User: My target is a ribbon-helix-helix domain-containing protein from Alphaproteobacteria. How does the starting antibody Fv sit on it?

Target: MIGSSSLQKKSFRLSGHATSIALEPIFWQQLQRLAEQRGISLSRLVQQVDLKMPANLASALRVLVVEALIEKELGVISTSLI

Starting design: VH: EVKLLESGPGLVQPSQTLSLTCTVSGFSLTSKAVSWVRQPPGKGLEWIAAISSIDYKKYNSALKSRLSINRDTSKSQVFLKMNSLQTEDTAIYFCTRSDGDQTLKYWGPGTMVTVSS VL: DIQMTQSPPSLSASLGDKVTITCQASQDISIYLAWYQQKPGKAPRQLIRYASTLNLGTPSRFSGSGSGRDFSFSISNVASEDIASYYCLQRFSGITFGAGTKLEIK

Modelled complex:
Amino acid sequence: MIGSSSLQKKSFRLSGHATSIALEPIFWQQLQRLAEQRGISLSRLVQQVDLKMPANLASALRVLVVEALIEKELGVISTSLI
Amino acid sequence: EVKLLESGPGLVQPSQTLSLTCTVSGFSLTSKAVSWVRQPPGKGLEWIAAISSIDYKKYNSALKSRLSINRDTSKSQVFLKMNSLQTEDTAIYFCTRSDGDQTLKYWGPGTMVTVSS
Amino acid sequence: DIQMTQSPPSLSASLGDKVTITCQASQDISIYLAWYQQKPGKAPRQLIRYASTLNLGTPSRFSGSGSGRDFSFSISNVASEDIASYYCLQRFSGITFGAGTKLEIK
Repeated sequence: MIGSSSLQKKSFRLSGHATSIALEPIFWQQLQRLAEQRGISLSRLVQQVDLKMPANLASALRVLVVEALIEKELGVISTSLI
Repeated sequence: EVKLLESGPGLVQPSQTLSLTCTVSGFSLTSKAVSWVRQPPGKGLEWIAAISSIDYKKYNSALKSRLSINRDTSKSQVFLKMNSLQTEDTAIYFCTRSDGDQTLKYWGPGTMVTVSS
Repeated sequence: DIQMTQSPPSLSASLGDKVTITCQASQDISIYLAWYQQKPGKAPRQLIRYASTLNLGTPSRFSGSGSGRDFSFSISNVASEDIASYYCLQRFSGITFGAGTKLEIK
């Protein structure tokens, strides 16, 4: 049983600014897994997504997780941030 | 038992649209993704498209403008269309499925498509 | 996109020889490389995953090694049933095959 998710905040330095991002724990877990598979830090992964200048960074990170899960179904480890 | 079977027109003319069907059994299209791979005669393998269990679609970037992949989950069928055929599109077309960490594990026998005037 | 450069394009070997095929990736793909065998008129079959892990049913005379960008595949004690084309496949980002290596027995 999974109840209502609580948001977890993590802080990052993005473009010279401290930015706080709140996501549900399952998304942080998946983002950490993706970073490890690519051999980079979670901070580096978040920076790469932010460089694409998304309208909503939290939303873009959730989309990345979903896309990576789809790629895994295809037999691929992860999609590059492109 | 996982099985995939391709069917297609065999011979088509340049500039026409290719339509291929992959019929699957032993699994549901709502559970697993299916990919298409082609192989020109005497040449290597090229991944061209896939459709996920939730209808998410991926295409080879060089071919994307000419490709469309769709499915009918109730008929256990995946469809590939390729527009503006050229003679270079002559190939055996396979549909295939991964199994966990074994990428592209299950393959159909392939269907030959010849693009010729 | 990740390119895979496979060499040589063809090999001719005697029974009992050891042969080696290489693949080089255009970027670091860690160990996310597989090797496939395709016999004439048949669909490909995966022999090795994670660069070096033999799939169930793969004879032990087949081996793979490497990580990062440079990978090798070897057949020791080549047998007549090994006549096939061999392909590497990367699955780190997207799916890309090498151009293939045709093995013939003299």

Advisor: Structures and outcomes here are computed, not measured. Numbering runs sequentially along each chain, and residues without a chain label are the target's.

The Fv grips a helix end and the following loop. Heavy-chain Ala33 and Ser53 hydrogen-bond to Glu73, heavy-chain Ile54 and Tyr56 cover Ile70, and light-chain Arg91 and Phe92 hydrogen-bond to the loop's backbone. This design is the initial baseline.

User: What about heavy-chain S52L with light-chain I31N+S93G?

Advisor: Heavy-chain Ser52 grazes Ile70 and Glu73, light-chain Ser93 skims the loop, and light-chain Ile31 lacks stable contacts. The predicted effect is neutral. The leucine meets Ile70, Glu73 and Leu74, but packing lost elsewhere may offset that.

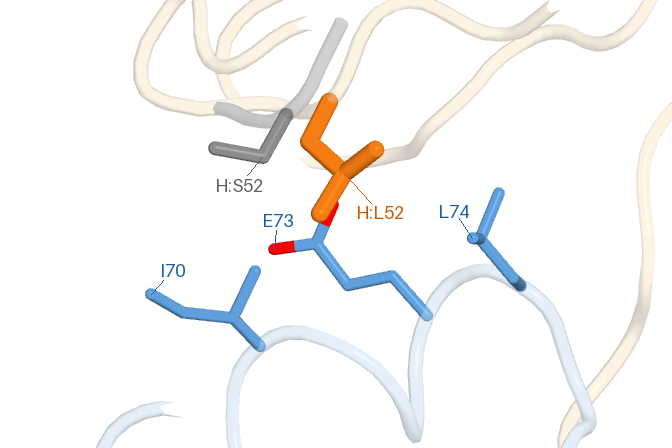
Heavy-chain S52L beside Ile70, Glu73 and Leu74, with the old side chain gray, the new orange and target residues blue. These views use one predicted model apiece and draw its polar contacts as dashes; only those that persist from model to model count as bonds in the text.

User: And light-chain F92Y?

Advisor: The phenylalanine shares a backbone hydrogen bond with Ser78. Predicted binding hardly changes. Tyrosine keeps that bond, which presumably needs neither side chain.

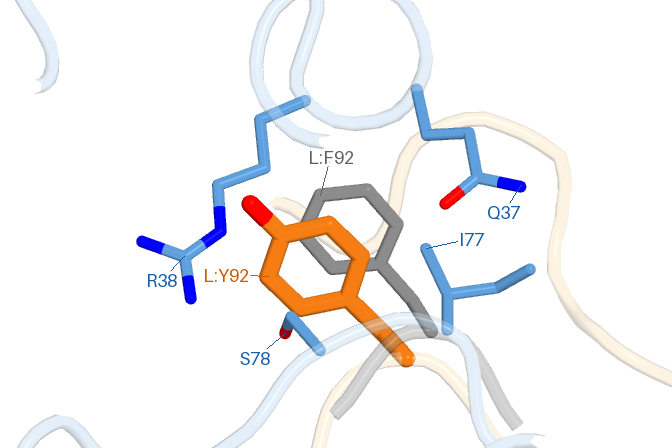
Light-chain F92Y near Ile77 and Ser78.

User: What does heavy-chain I54F do?

Advisor: The isoleucine rests against Ile70. This design is predicted to bind more tightly and becomes the baseline. Phenylalanine also reaches Val66 and Leu69, probably burying more of the helix's hydrophobic face.

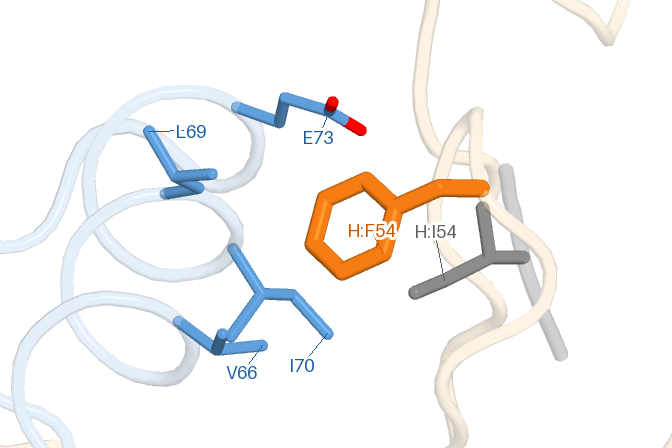
Heavy-chain I54F beside Val66, Leu69 and Ile70.

User: How about heavy-chain G100A with light-chain Y32W+R91L?

Advisor: The glycine brushes Lys72 and Gly75, the tyrosine touches Ile77, and the arginine contacts Gly75 through Ile77. The predicted effect is negative. The pose shifts, losing the arginine's Gly75 bond and light-chain backbone bonds to Ser78, which may explain the decline.

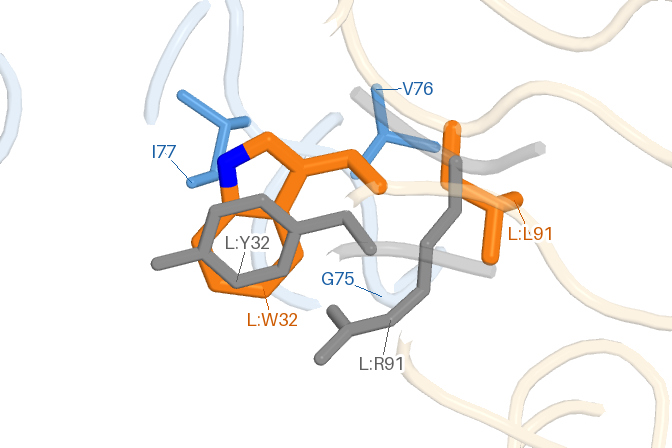
Light-chain Y32W+R91L near Gly75, Val76 and Ile77.

User: And heavy-chain T103L with light-chain S93G+G94S?

Advisor: The threonine hydrogen-bonds to Gly75; light-chain Ser93 skims Ser78 through Leu81, and light-chain Gly94 bonds to Ser78's backbone. The predicted effect is strongly positive, making this the baseline.

In a shifted pose, the leucine lies against Gly75, light-chain Gly93 bonds to Ile77's backbone, and light-chain Ser94 grazes Val76. Heavy-chain Phe54 leaves Val66 and Leu69. Glycine's flexibility may help the loops fit, though no single substitution can be credited.

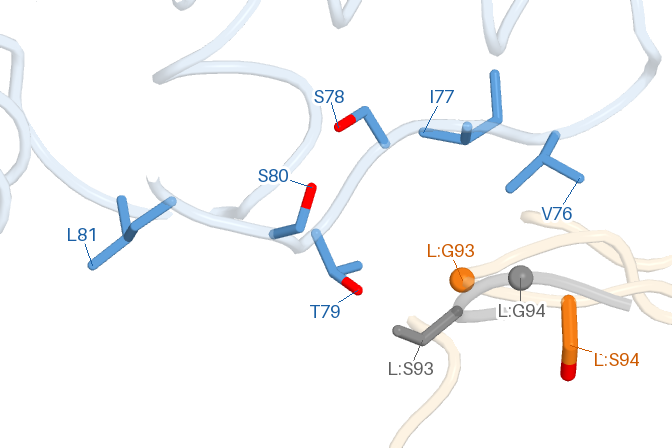
Light-chain S93G+G94S along Val76 through Leu81.

User: What follows from heavy-chain S52D+L103I with light-chain R91P?

Advisor: The serine touches Leu74, the leucine touches Gly75, and the arginine bonds to Gly75 and Ile77. This is expected to be a much weaker binder, with no reliable placement. Proline cannot donate a backbone hydrogen bond, and aspartate puts charge beside Leu74; either might contribute.

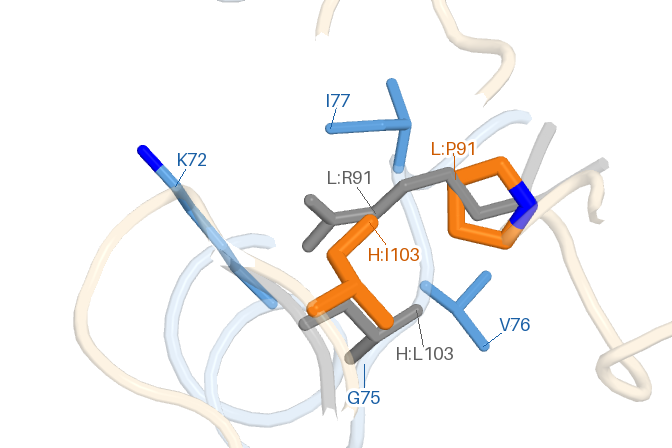
Light-chain R91P and heavy-chain L103I overlaid on the baseline pose near Gly75 and Ile77.

User: What about heavy-chain Y56F with light-chain Y32F+R91K?

Advisor: Heavy-chain Tyr56 covers Ile70, light-chain Tyr32 meets Gln37 and Ile77, and the arginine holds Gly75 and Ile77. The design is predicted to bind far more weakly. Both rings keep their contacts, while lysine touches Gly75 without hydrogen-bonding to it. That loss may matter, as may the missing hydroxyls.

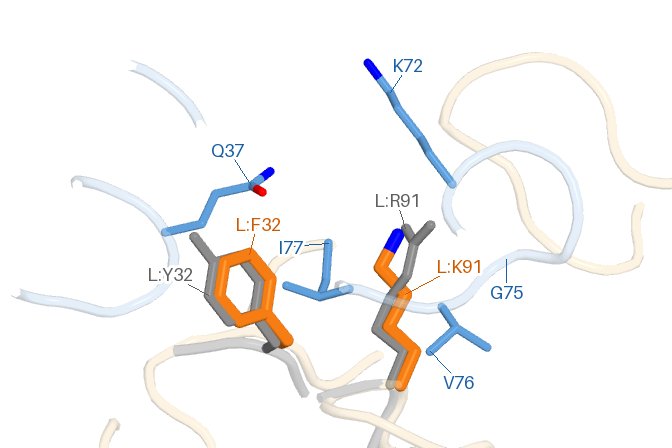
Light-chain Y32F+R91K near Gln37, Gly75 and Ile77.

User: And heavy-chain S53L alone?

Advisor: The serine bonds to Glu73 through both backbone and side chain. The predicted effect is strongly negative, and no dependable pose emerges. Leucine lacks a hydroxyl to offer the carboxylate, a likely cause.

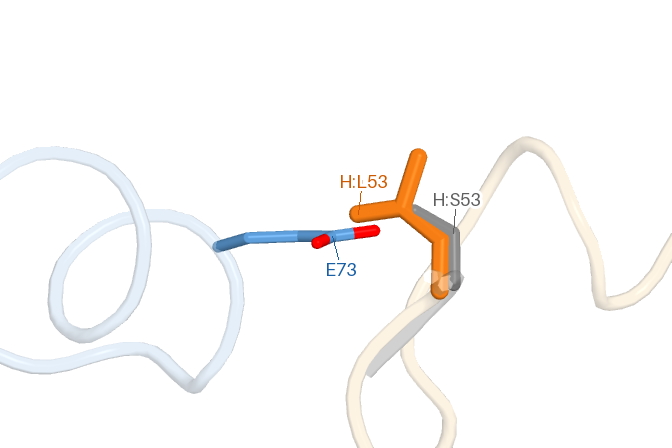
Heavy-chain S53L overlaid on the baseline pose beside Glu73.

User: How does light-chain R91H fare?

Advisor: The arginine bonds to the backbone at Gly75 and Ile77 and leans on Ile77. Expected binding is about the same. Histidine preserves both bonds, suggesting that they matter more than a full positive charge.

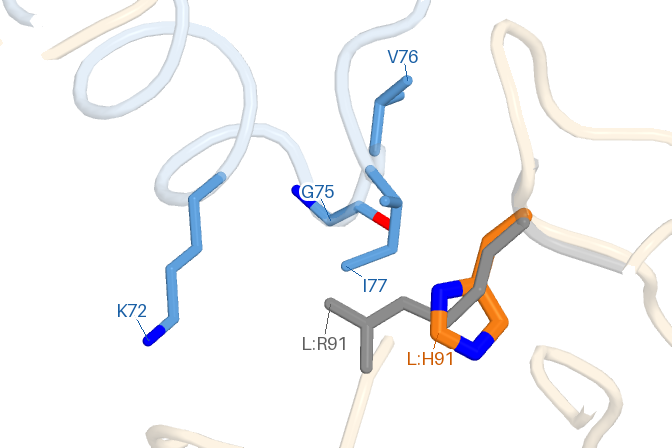
Light-chain R91H near Gly75 and Ile77.

User: What about heavy-chain S53Y with light-chain R91T+F92Q?

Advisor: The serine holds Glu73, the arginine holds Gly75 and Ile77, and the phenylalanine now contacts Arg38, Ile77 and Thr79. A much weaker binder is expected. The pose is uncertain, but losing the serine's bond or the aromatic packing could contribute.

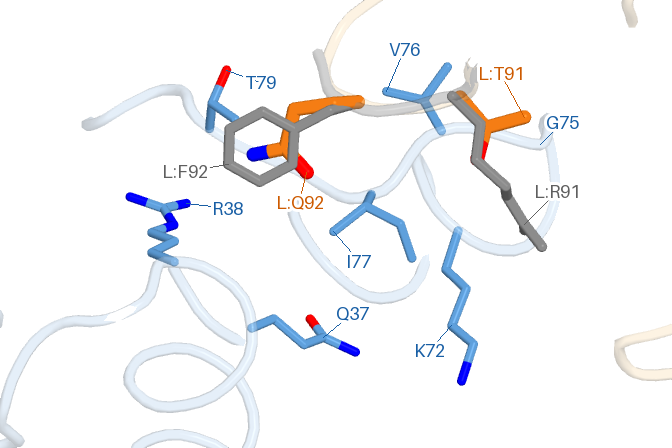
Light-chain R91T+F92Q overlaid on the baseline pose near Arg38, Ile77 and Thr79.

User: And heavy-chain S53L+L103Y with light-chain R91G?

Advisor: The serine engages Glu73, the leucine Gly75, and the arginine Gly75 and Ile77. The predicted effect is sharply negative. New contacts cannot be assigned, though heavy-chain S53L, already costly alone, could suffice.

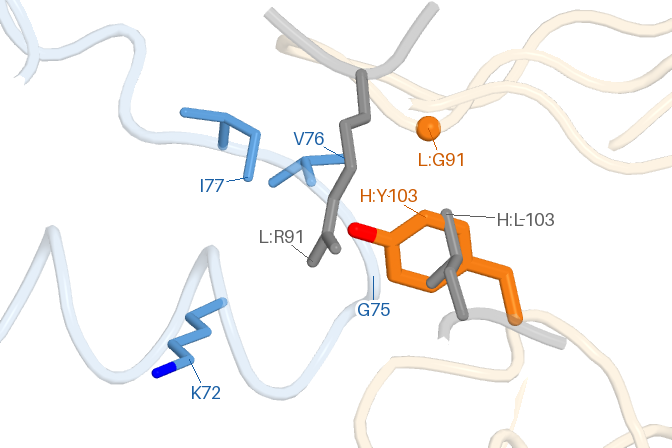
Light-chain R91G and heavy-chain L103Y near Gly75 and Ile77.

User: What does light-chain F92Y do on this baseline?

Advisor: The phenylalanine lies against Arg38, Ile77 and Thr79. Predicted binding is essentially unchanged, so the baseline stays. Tyrosine loses only the Arg38 contact, which appears dispensable.

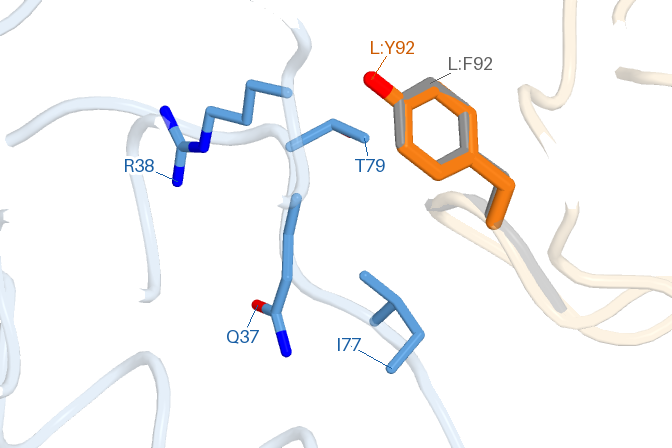
Light-chain F92Y beside Arg38, Ile77 and Thr79.

User: How about heavy-chain S53K with light-chain R91L+G93W?

Advisor: The serine bonds to Glu73, the arginine to Gly75 and Ile77, and the glycine to Ile77. This design is predicted to bind much more weakly and has no trustworthy pose. Lost hydrogen bonds or crowding by tryptophan are plausible causes.

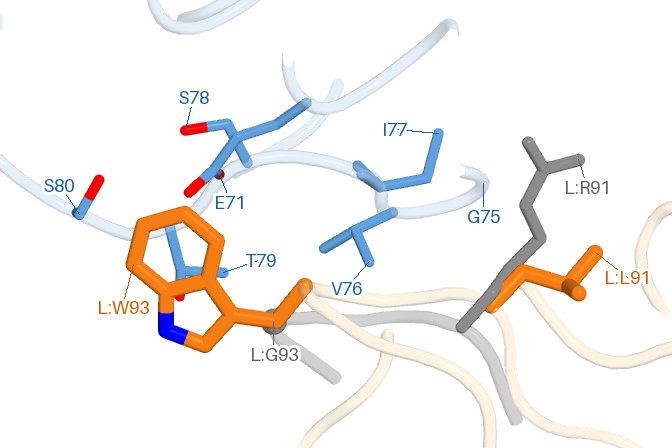
Light-chain R91L+G93W overlaid on the baseline pose along Gly75 through Ser80.

User: And heavy-chain S53L with light-chain R91Q+G93S?

Advisor: The same residues are replaced, with their bonds to Glu73, Gly75 and Ile77. The predicted effect is strongly negative. Glutamine preserves the arginine's contacts, but leucine merely touches Glu73, and the new serine lacks glycine's Ile77 bond. Those two changes seem the likelier causes.

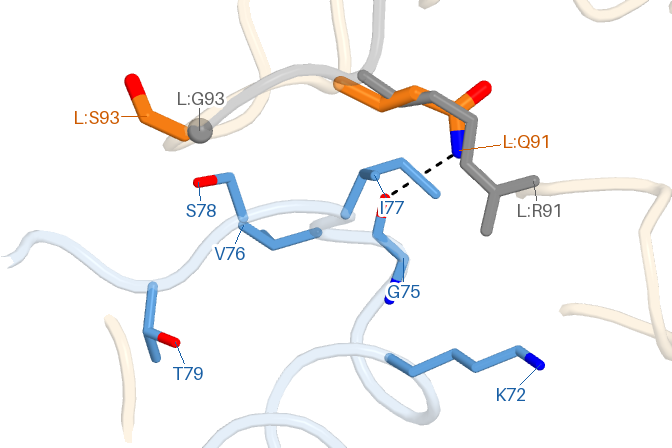
Light-chain R91Q+G93S near Gly75, Ile77 and Ser78.

User: What about heavy-chain S52L alone?

Advisor: The serine now sits against Leu74. This is expected to be a far weaker binder. Leucine contacts Ile70 and Glu73 instead, while packing elsewhere on Gln37, Val76 and Ile77 thins. It was tolerated alongside other substitutions in the starting design, so the shifted pose may accommodate its bulk less well.

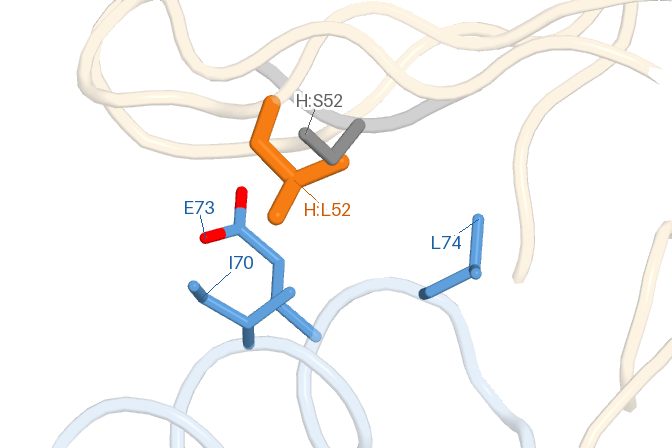
Heavy-chain S52L beside Ile70, Glu73 and Leu74.

User: Which design comes out best, and what does this target want?

Advisor: The best carries heavy-chain I54F+T103L and light-chain S93G+G94S. It is predicted to bind far more tightly than the start, with moderate confidence in its interface.

Final design: VH: EVKLLESGPGLVQPSQTLSLTCTVSGFSLTSKAVSWVRQPPGKGLEWIAAISSFDYKKYNSALKSRLSINRDTSKSQVFLKMNSLQTEDTAIYFCTRSDGDQLLKYWGPGTMVTVSS VL: DIQMTQSPPSLSASLGDKVTITCQASQDISIYLAWYQQKPGKAPRQLIRYASTLNLGTPSRFSGSGSGRDFSFSISNVASEDIASYYCLQRFGSITFGAGTKLEIK

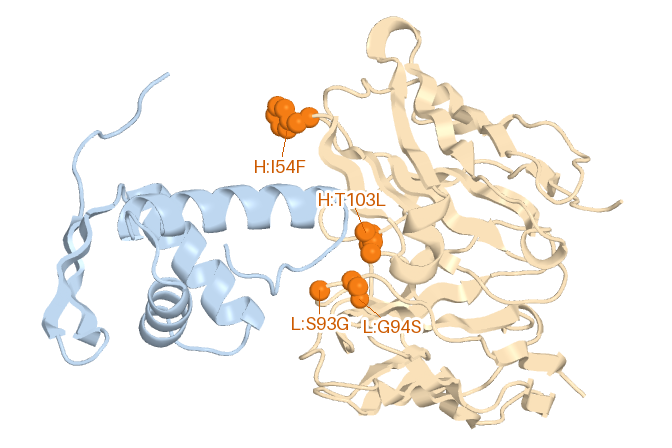
The final complex, target pale blue and binder pale orange, with substituted side chains as orange spheres.

At the helix, the predictions favor small, polar serines at heavy-chain 53, bonding to Glu73, and heavy-chain 52, beside Leu74, with heavy-chain Tyr56 covering Ile70. Phenylalanine is favored at heavy-chain 54, although its added contacts do not persist.

Along the loop, they favor arginine or histidine at light-chain 91 to bond with Gly75, aromatic rings at light-chain 32 and 92 around Ile77, and heavy-chain Leu103 together with light-chain Gly93 and Ser94. In this pose, they argue against leucine at heavy-chain 52 or 53, and against combinations that give up the bond between light-chain 91 and Gly75.